# Mutating a nanobody against a head-tail adaptor protein

The target is a head-tail adaptor protein from bacteria. The nanobody's site on it consists mostly of beta strands, along with a few loop residues. All structures and binding effects here are computed rather than measured.

Target sequence: MKTAIRAGQLKHVGVIKEASYTITGQPGDYITLFSSRFGIDKEAVSKVDEENNTGNKKSLSLFARYNNKIQNGQALFIFGNLYKISELDNEGFENRRLNLTITQI

Starting nanobody: QVQLVESGGGLVQAGGSLRLSCAASGSISNIDNMGWYRQAPGKQRELVAAINTGGSVLYADSVKGRFTISRDNAKNTVYLQMNSLKPGDTAVYYCNLFQLAPEGVDEYWGQGTQVTVSS

Backbone model:
């Protein structure tokens, strides 16, 4: 059974960003695309922590309402830190709930 | 309370050029980036170009090498130089501004300016 998202579950604001370039073509800062709201997936966080204990990178599992503008490879600024979106899951392919794995940069 | 005023749109032949301008005014505090989006009839609004206060830029693949975004930080104004225009560039072009806010960003949009490229 799929879990519907209630508005109260999406407590955290994050800013979705894209990689950019300087005017000379060198890597630049990230460019803000939009902000959105996210919830923390407690059950998925436990599994990710177990698997990532050996990797020295911190990963979090989040969820949000489906939004086709949120894509793998973008950056997410949330909880005071910048993360890369490393995995996206359109739960059940239903365009309702989006599950995200983010890894600290 | 931020107003964005676009100018410079119009009708131009394929291969021609236009320069768009967008001036921001009002309660401006911590600008993150400004940019241009476009929307053709029946299509979703798409990013064209964006620039932040540090001068980093992002272009849609379809406009790279033809369009150049620039900004005047003192005037809170962004420009889009559009060269080698194609009929597929026909759209309403919207100026956009992101301003830093507690826990996120505030986003503002202009009213749009029509660009029409005839063959």
């Amino acid at each position: 059974m799929k879990t519907a998202i209630r508005a109260g579950q999406l407590k955290h604001v994050g800013v979705i960003k894209e990689a950019s370039y300087t005017i000379t073509g060198q890597p630049g800062d990230y460019i803000t695309l939009f902000s959105s709201r996210f919830g923390i997936d407690k059950e998925a966080v436990s599994k990710v922590d177990e698997e990532n204990n050996t990797g020295n990178k911190k990963s979090l599992s989040l969820f949000a309402r489906y939004n086709n503008k949120i894509q793998n490879g973008q950056a997410l600024f949330i909880f005071g830190n910048l993360y890369k979106i490393s995995e996206l899951d359109n739960e059940g392919f239903e365009n309702r709930r989006l599950n995200l794995t983010i890894t600290q940069i | 309370q931020v107003q964005l005023v676009e100018s410079g749109g119009g009708l131009v032949q394929a291969g021609g050029s236009l320069r768009l301008s967008c001036a921001a005014s009002g309660s401006i505090s911590n600008i993150d980036n400004m940019g241009w989006y476009r929307q053709a009839p029946g299509k979703q609004r798409e990013l064209v170009a964006a620039i932040n206060t540090g001068g980093s830029v992002l272009y849609a693949d379809s406009v790279k090498g033809r369009f150049t975004i620039s900004r005047d930080n003192a005037k809170n104004t962004v420009y889009l130089q559009m060269n080698s225009l194609k009929p597929g560039d026909t759209a309403v072009y919207y100026c956009n501004l992101f301003q830093l806010a507690p826990e996120g960003v505030d986003e503002y949009w202009g009213q749009g300016t029509q660009v029409t490229v005839s063959s």

Numbering runs sequentially along each chain, not by an antibody scheme. Target residues are labelled as such, and all others belong to the nanobody. Each candidate is built on the best design so far, called the parent, and compared with it.

## Serine in place of Asn33, histidine in place of Asn52, isoleucine in place of Glu107

Asn33 in CDR1 rests against target Ile31 and Thr32 and hydrogen-bonds to the latter's backbone. Asn52 in CDR2 only grazes target Asp29, Tyr30 and Ile31, as Glu107 in CDR3 does target Phe34. Is this trio tolerated without loss of affinity?

Result: No, predicted affinity falls. No reliable binding pose emerges, and the loss cannot be assigned to one mutation.

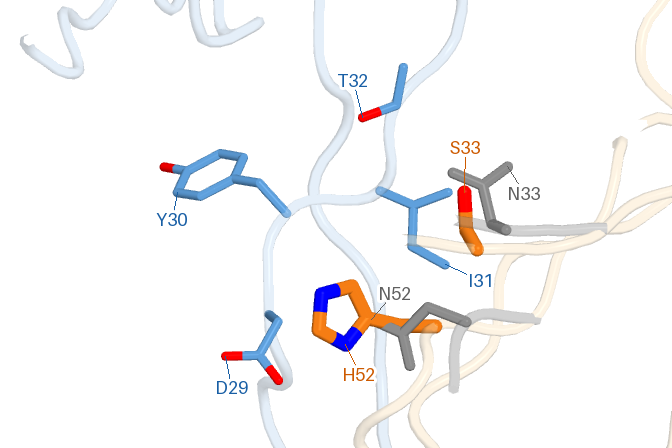
Histidine in place of Asn52 and serine in place of Asn33 near target Asp29 to Thr32, with old side chains gray, new ones orange and target residues blue. Each close-up shows one of several predicted models, with close polar atoms joined by dashes; the text goes by what most predictions agree on, which may be fewer bonds.

## Tyrosine in place of Ala50

Ala50 in CDR2 sits against target Ile31. Does tyrosine give better affinity than the parent has?

Result: No, predicted affinity is far poorer. The complex has no dependable pose, probably because a space suited to a methyl group cannot hold an aromatic ring.

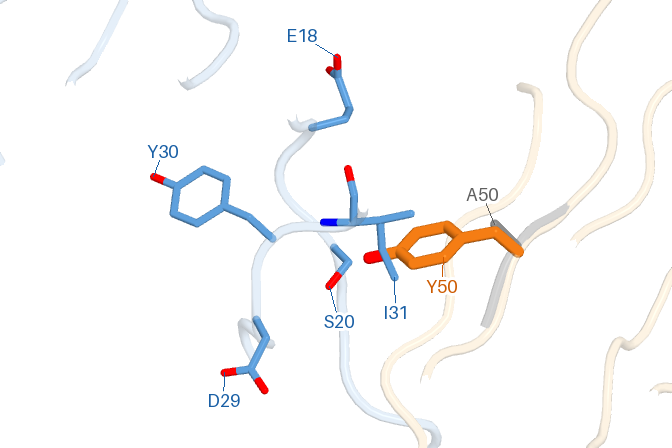
Tyrosine in place of Ala50, overlaid on the parent's pose, near target Glu18, Asp29 and Ile31.

## Methionine in place of Val57, glycine in place of Pro102

Val57 in CDR2 forms a backbone-to-backbone hydrogen bond with target Tyr21. Pro102 in CDR3 has no lasting target contact. What binding outcome is expected?

Result: Likely improved, and this becomes the parent. Met57 keeps the backbone bond and reaches target Ile23, while Asn52 gains a hydrogen bond to target Asp29 and Ser56 settles against that residue. Methionine's longer, flexible side chain is a plausible cause, though Gly102, still out of contact, could help by changing the loop.

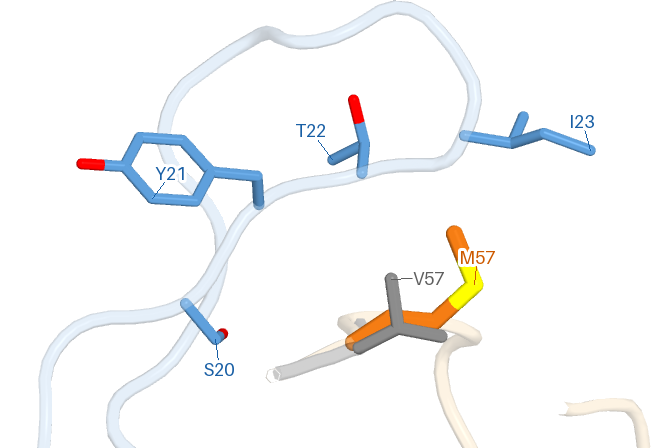
Methionine in place of Val57 beside target Ser20 to Ile23.

## Threonine in place of Asp32, valine in place of Ile51, arginine in place of Ser56

Asp32 in CDR1 forms a salt bridge with target Lys17 and a hydrogen bond with target Thr32. In CDR2, Ile51 brushes target Ile31, while Ser56 lies against target Gly28 and Asp29, bonding to the latter's backbone. Does affinity survive these mutations?

Result: No, the predicted loss is large, with no credible pose. Removing the charge at 32 or crowding position 56 could each be responsible.

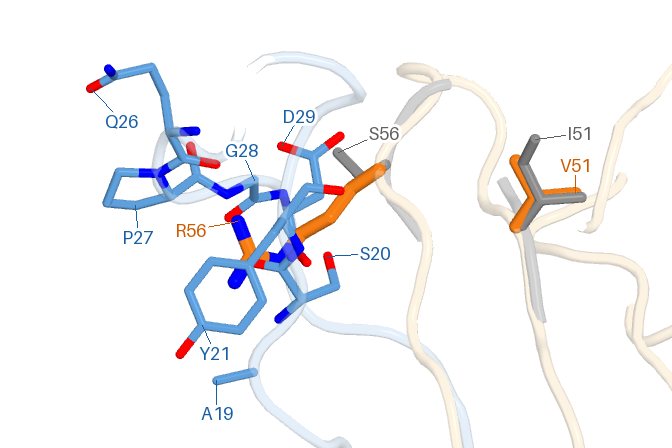
Arginine in place of Ser56 and valine in place of Ile51, overlaid on the parent's pose, near target Ser20, Gly28 and Asp29.

## Leucine in place of Asn33, phenylalanine in place of Asn52

Both asparagines touch target Ile31. Asn33 also bonds to the backbone of target Thr32, and Asn52 to target Asp29. Does this hydrophobic pair bind better than the parent?

Result: No, modelled binding is much poorer and the pose is uncertain. Neither new side chain can hydrogen-bond as asparagine does, which may explain it.

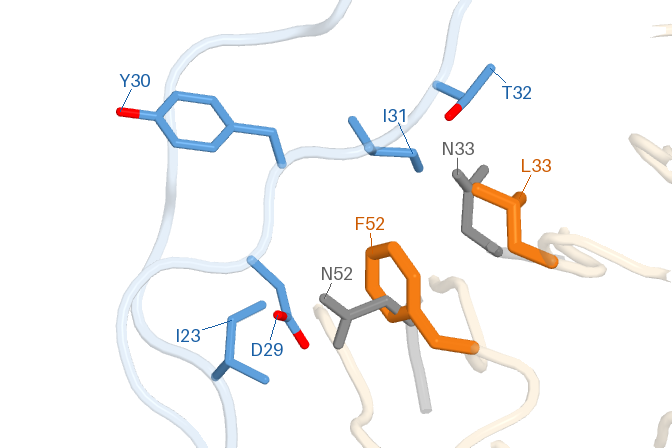
Phenylalanine in place of Asn52 and leucine in place of Asn33 near target Asp29 to Thr32.

## Isoleucine in place of both Met57 and Leu58

Met57 pairs with the backbone of target Tyr21 and touches target Ile23. Its CDR2 neighbour Leu58 leans on target Glu18 and Ile31. How is binding expected to change?

Result: Likely severely impaired, with no trustworthy pose. Isoleucine branches close to the backbone and may fit poorly, but valine does too and is accommodated at 57 in the starting design, so the cause is unclear.

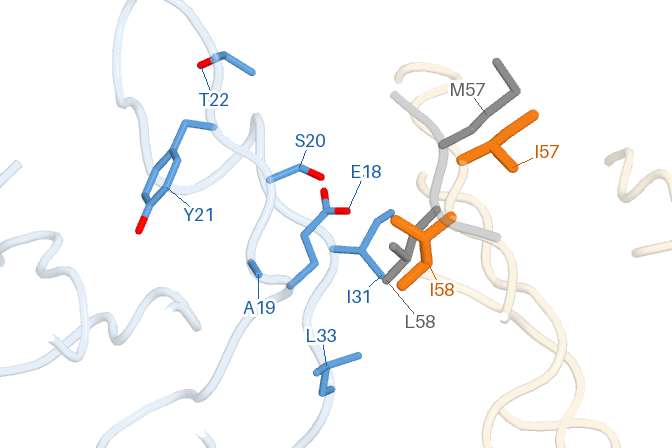
Isoleucine in place of Leu58 and Met57 near target Glu18, Tyr21 and Ile31.

## Isoleucine in place of Asn33

Asn33 combines contact with target Ile31 and Thr32 with a hydrogen bond to the latter's backbone. Is isoleucine tolerated?

Result: No, predicted affinity drops sharply. Ile33 touches the same residues but cannot make the bond. This single mutation suggests that hydrophobic contact is no substitute for a polar partner to the target backbone.

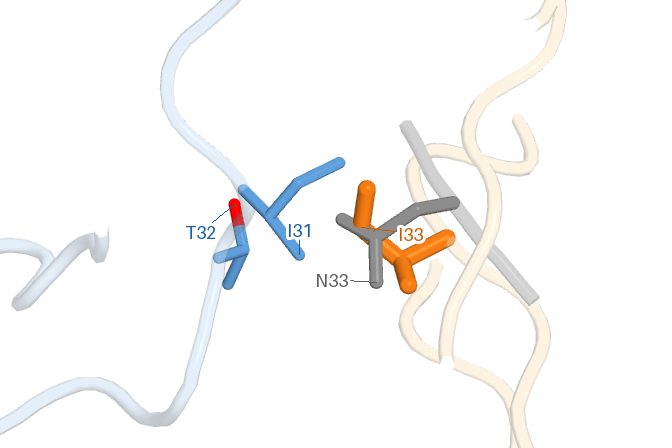
Isoleucine in place of Asn33 beside target Ile31 and Thr32.

## Leucine in place of Phe98

Phe98 in CDR3 lies across target Thr32, Leu33 and Phe34. Does leucine give better affinity?

Result: Yes, predicted affinity is better, and this is the new parent. Leu98 keeps target Thr32 and Leu33, while Val105 moves from target Val15 to target Phe34. Glu103 meets target Val13, and framework Gln44 hydrogen-bonds to target Asn68, although Asn52 and Leu58 lose touch with target Ile31. The smaller side chain may let CDR3 settle more comfortably.

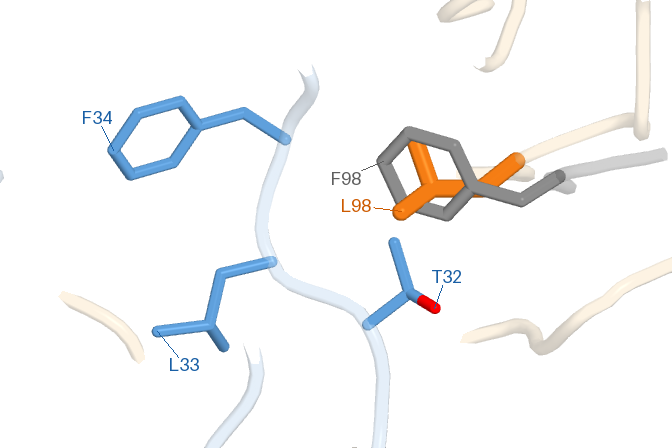
Leucine in place of Phe98 beside target Thr32, Leu33 and Phe34.

## Histidine in place of Asn52, proline in place of Leu98, aspartate in place of Leu100

Asn52 hydrogen-bonds to target Asp29, Leu98 touches target Thr32 and Leu33, and Leu100 in CDR3 makes no consistent contact. What is expected relative to the parent?

Result: Binding is likely improved, and all three mutations carry forward. His52 both bonds to and rests against target Asp29, Pro98 keeps only target Thr32, and Asp100 stays clear. Ser56 trades packing against target Asp29 for a hydrogen bond to target Ser20, Asn33 gains contact with target Thr32, and Ala50 with target Ile31. The ring at 52 may help seat CDR2, but this candidate cannot separate the contributions.

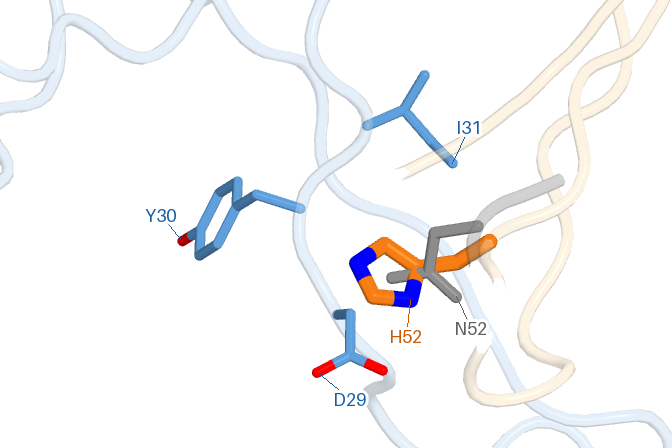
Histidine in place of Asn52 beside target Asp29, Tyr30 and Ile31.

## Asparagine in place of His52

His52 nestles against target Asp29 and hydrogen-bonds to it. Is the original asparagine tolerated without loss?

Result: No, predicted affinity declines. Asn52 touches target Ile31 instead. Asp32's bond and Asn33's packing with target Thr32 disappear, as does Ser56's bond to target Ser20. This reversal isolates a benefit of histidine in this parent, perhaps from steadying the surrounding contacts.

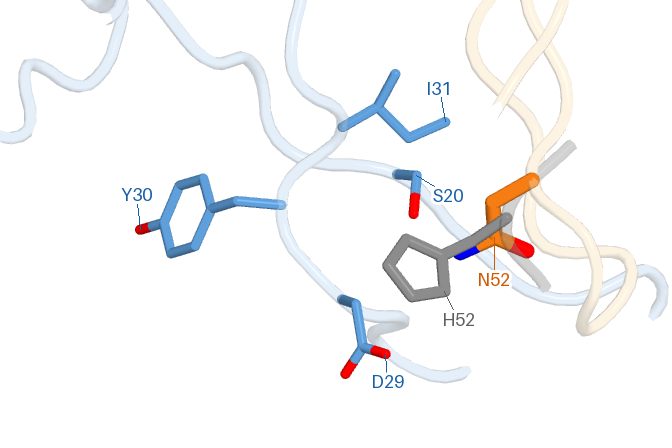
Asparagine in place of His52 near target Ser20, Asp29 and Ile31.

## Isoleucine in place of Asn33, tryptophan in place of Gly104

Asn33 still bonds to the backbone of target Thr32, while Gly104 in CDR3 skims target Val13, Val15 and Ser35. Does this pair improve on the parent's affinity?

Result: No, computed affinity is poorer. Trp104 contacts target Val13 and Ser35, and Gln44 presses against target Asn68. However, Ile33 packs without the backbone bond, Asp32 loses its bond to target Thr32, and Ser56 lets go of target Gly28 and the backbone of target Asp29. The added packing seemingly cannot repay those losses, though tryptophan's own effect is unknown.

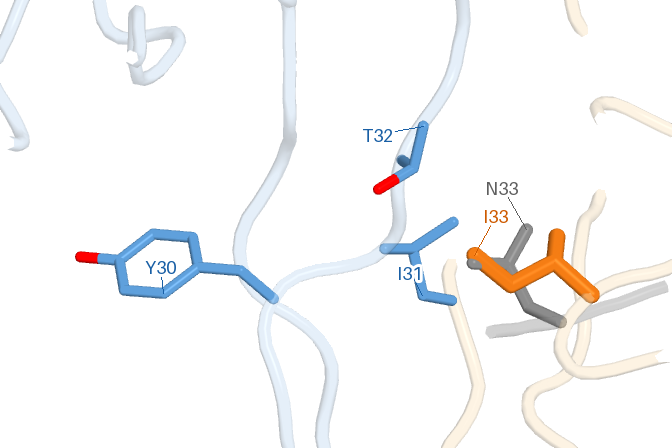
Isoleucine in place of Asn33 near target Tyr30, Ile31 and Thr32.

## Glutamate in place of His52

His52 is a hydrogen-bonding partner of target Asp29. What should glutamate do to binding?

Result: Binding is likely greatly impaired, and no convincing pose is found. Repulsion between neighbouring carboxylates is the probable reason.

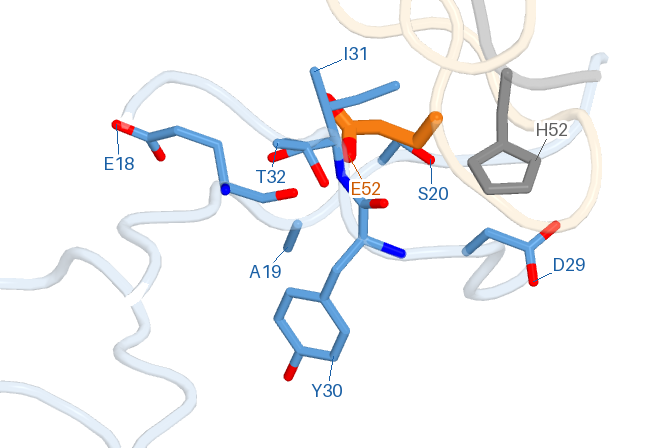
Glutamate in place of His52, overlaid on the parent's pose, near target Glu18, Asp29 and Ile31.

## Aspartate in place of Gly54, valine in place of Ser56, isoleucine in place of Leu58

Gly54 in CDR2 lies just within reach of target Asp29. Ser56 tucks against target Ser20, Tyr21 and Gly28, bonding to target Ser20 and the backbone of target Asp29. Leu58 touches target Glu18 and Ile31. Is affinity preserved?

Result: No, it is predicted to fall steeply, leaving the pose unresolved. An acid near target Asp29 and the missing serine hydroxyl are both suspects, and Ile58 may contribute.

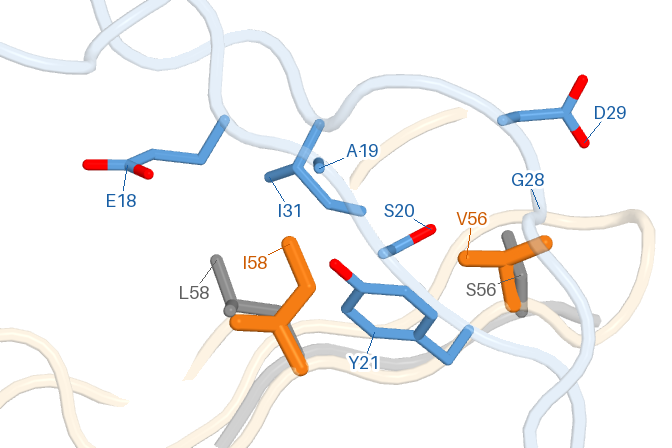
Valine in place of Ser56 and isoleucine in place of Leu58, overlaid on the parent's pose, near target Ser20, Asp29 and Ile31.

## Methionine in place of Asn33

Asn33 sits on target Ile31 and Thr32, hydrogen-bonded to the backbone. Does flexible methionine give better affinity?

Result: No, expected affinity is far poorer. Met33 retains only target Ile31, which Leu58 loses, while Gln44 gains contact with target Asn68. As with isoleucine, the missing hydrogen bond is the likely problem.

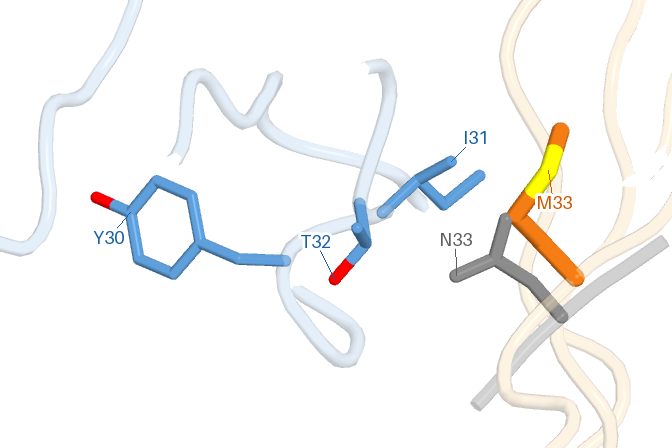
Methionine in place of Asn33 near target Tyr30, Ile31 and Thr32.

## Tryptophan in place of Ser56, threonine in place of Met57, asparagine in place of Leu58

Ser56 bonds to target Ser20 and Asp29, Met57 engages target Tyr21 and Ile23, and Leu58 meets target Glu18 and Ile31. What is the expected outcome?

Result: Binding is likely much weaker, with no reliable pose. Tryptophan may overfill serine's niche, and the other mutations remove hydrophobic surface, but their effects are entangled.

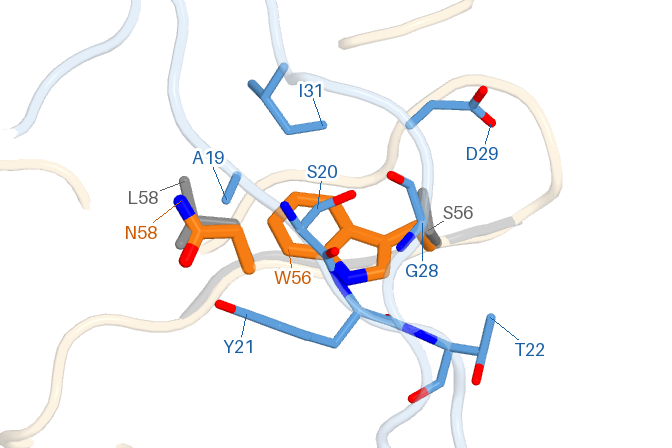
Tryptophan in place of Ser56 and asparagine in place of Leu58, overlaid on the parent's pose, near target Ser20, Asp29 and Ile31.

## Phenylalanine in place of Leu58

Leu58 spans target Glu18 and Ile31. Is an aromatic ring tolerated here?

Result: Yes, predicted affinity is about unchanged, and the parent stays. Phe58 keeps only target Glu18. Asp32 engages target Thr32 more closely as Asn33 loses packing there. His52 gains target Ile31 but loses its bond to target Asp29, and Ala50 slips off target Ile31. These shifts appear to cancel.

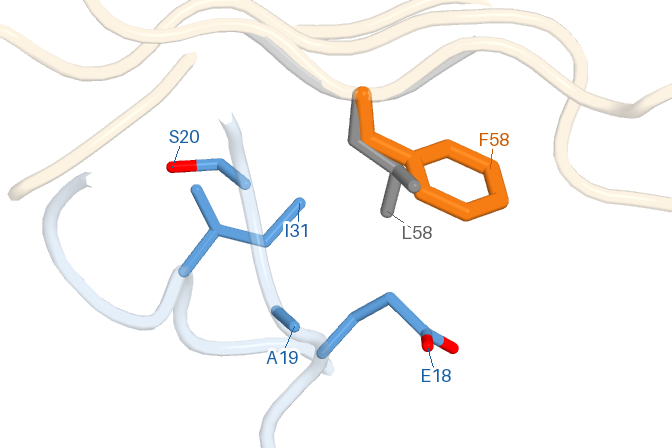
Phenylalanine in place of Leu58 near target Glu18 and Ile31.

## Leucine in place of Asp32, phenylalanine in place of Ala50, asparagine in place of Ser56

Asp32 bonds to target Thr32, Ala50 touches target Ile31, and Ser56 bonds to target Ser20 and Asp29. Does this combination bind better than the parent?

Result: No, predicted binding is far poorer, without a dependable pose. Phe50 may crowd the interface as tyrosine seems to, though either other mutation could also hurt.

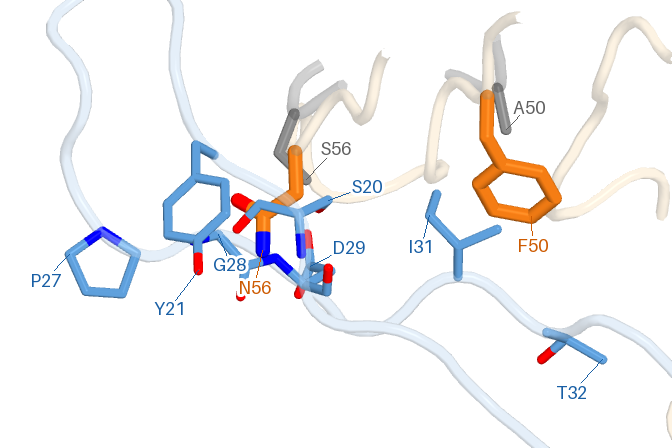
Asparagine in place of Ser56 and phenylalanine in place of Ala50, overlaid on the parent's pose, near target Ser20, Asp29 and Ile31.

## The overall best design

The best design carries histidine in place of Asn52, methionine in place of Val57, proline in place of Phe98, aspartate in place of Leu100 and glycine in place of Pro102. It is predicted to bind far better than the starting nanobody, with a confidently modelled interface.

Final sequence: QVQLVESGGGLVQAGGSLRLSCAASGSISNIDNMGWYRQAPGKQRELVAAIHTGGSMLYADSVKGRFTISRDNAKNTVYLQMNSLKPGDTAVYYCNLPQDAGEGVDEYWGQGTQVTVSS

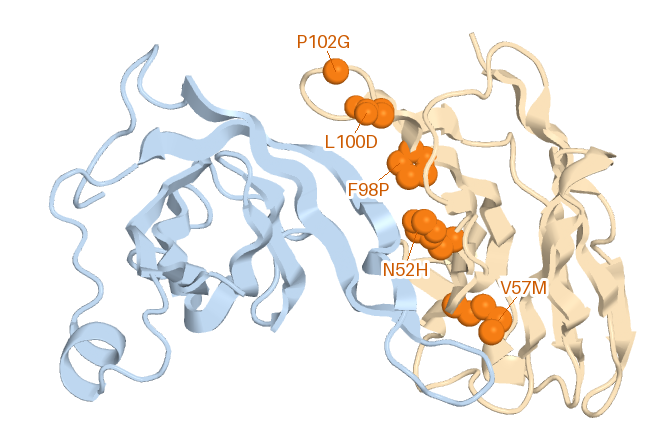
The final complex, with the target pale blue, the nanobody pale orange and side chains that differ from the start as orange spheres.

## What this target wants from a binder

The predictions favor polar partners along target Asp29 to Thr32. The clearest cases are Asn33, which bonds to the backbone of target Thr32, and His52 against target Asp29. They also support keeping Asp32 and the small hydroxyl side chain of Ser56, though both are only mutated in combinations.

Around these bonds, the favored packing comes from a small Ala50 against target Ile31, leucine or phenylalanine at 58, and Met57, which reaches target Ile23 while pairing with the backbone of target Tyr21. In CDR3, a side chain smaller than phenylalanine suits position 98, with Glu103, Val105 and Glu107 covering target Val13, Val15, Phe34 and Ser35. Framework Gln44 adds a bond to target Asn68.

The predictions argue against hydrophobic residues at 33, aromatic rings at 50, a negative charge at 52 and, less certainly, anything larger than serine at 56.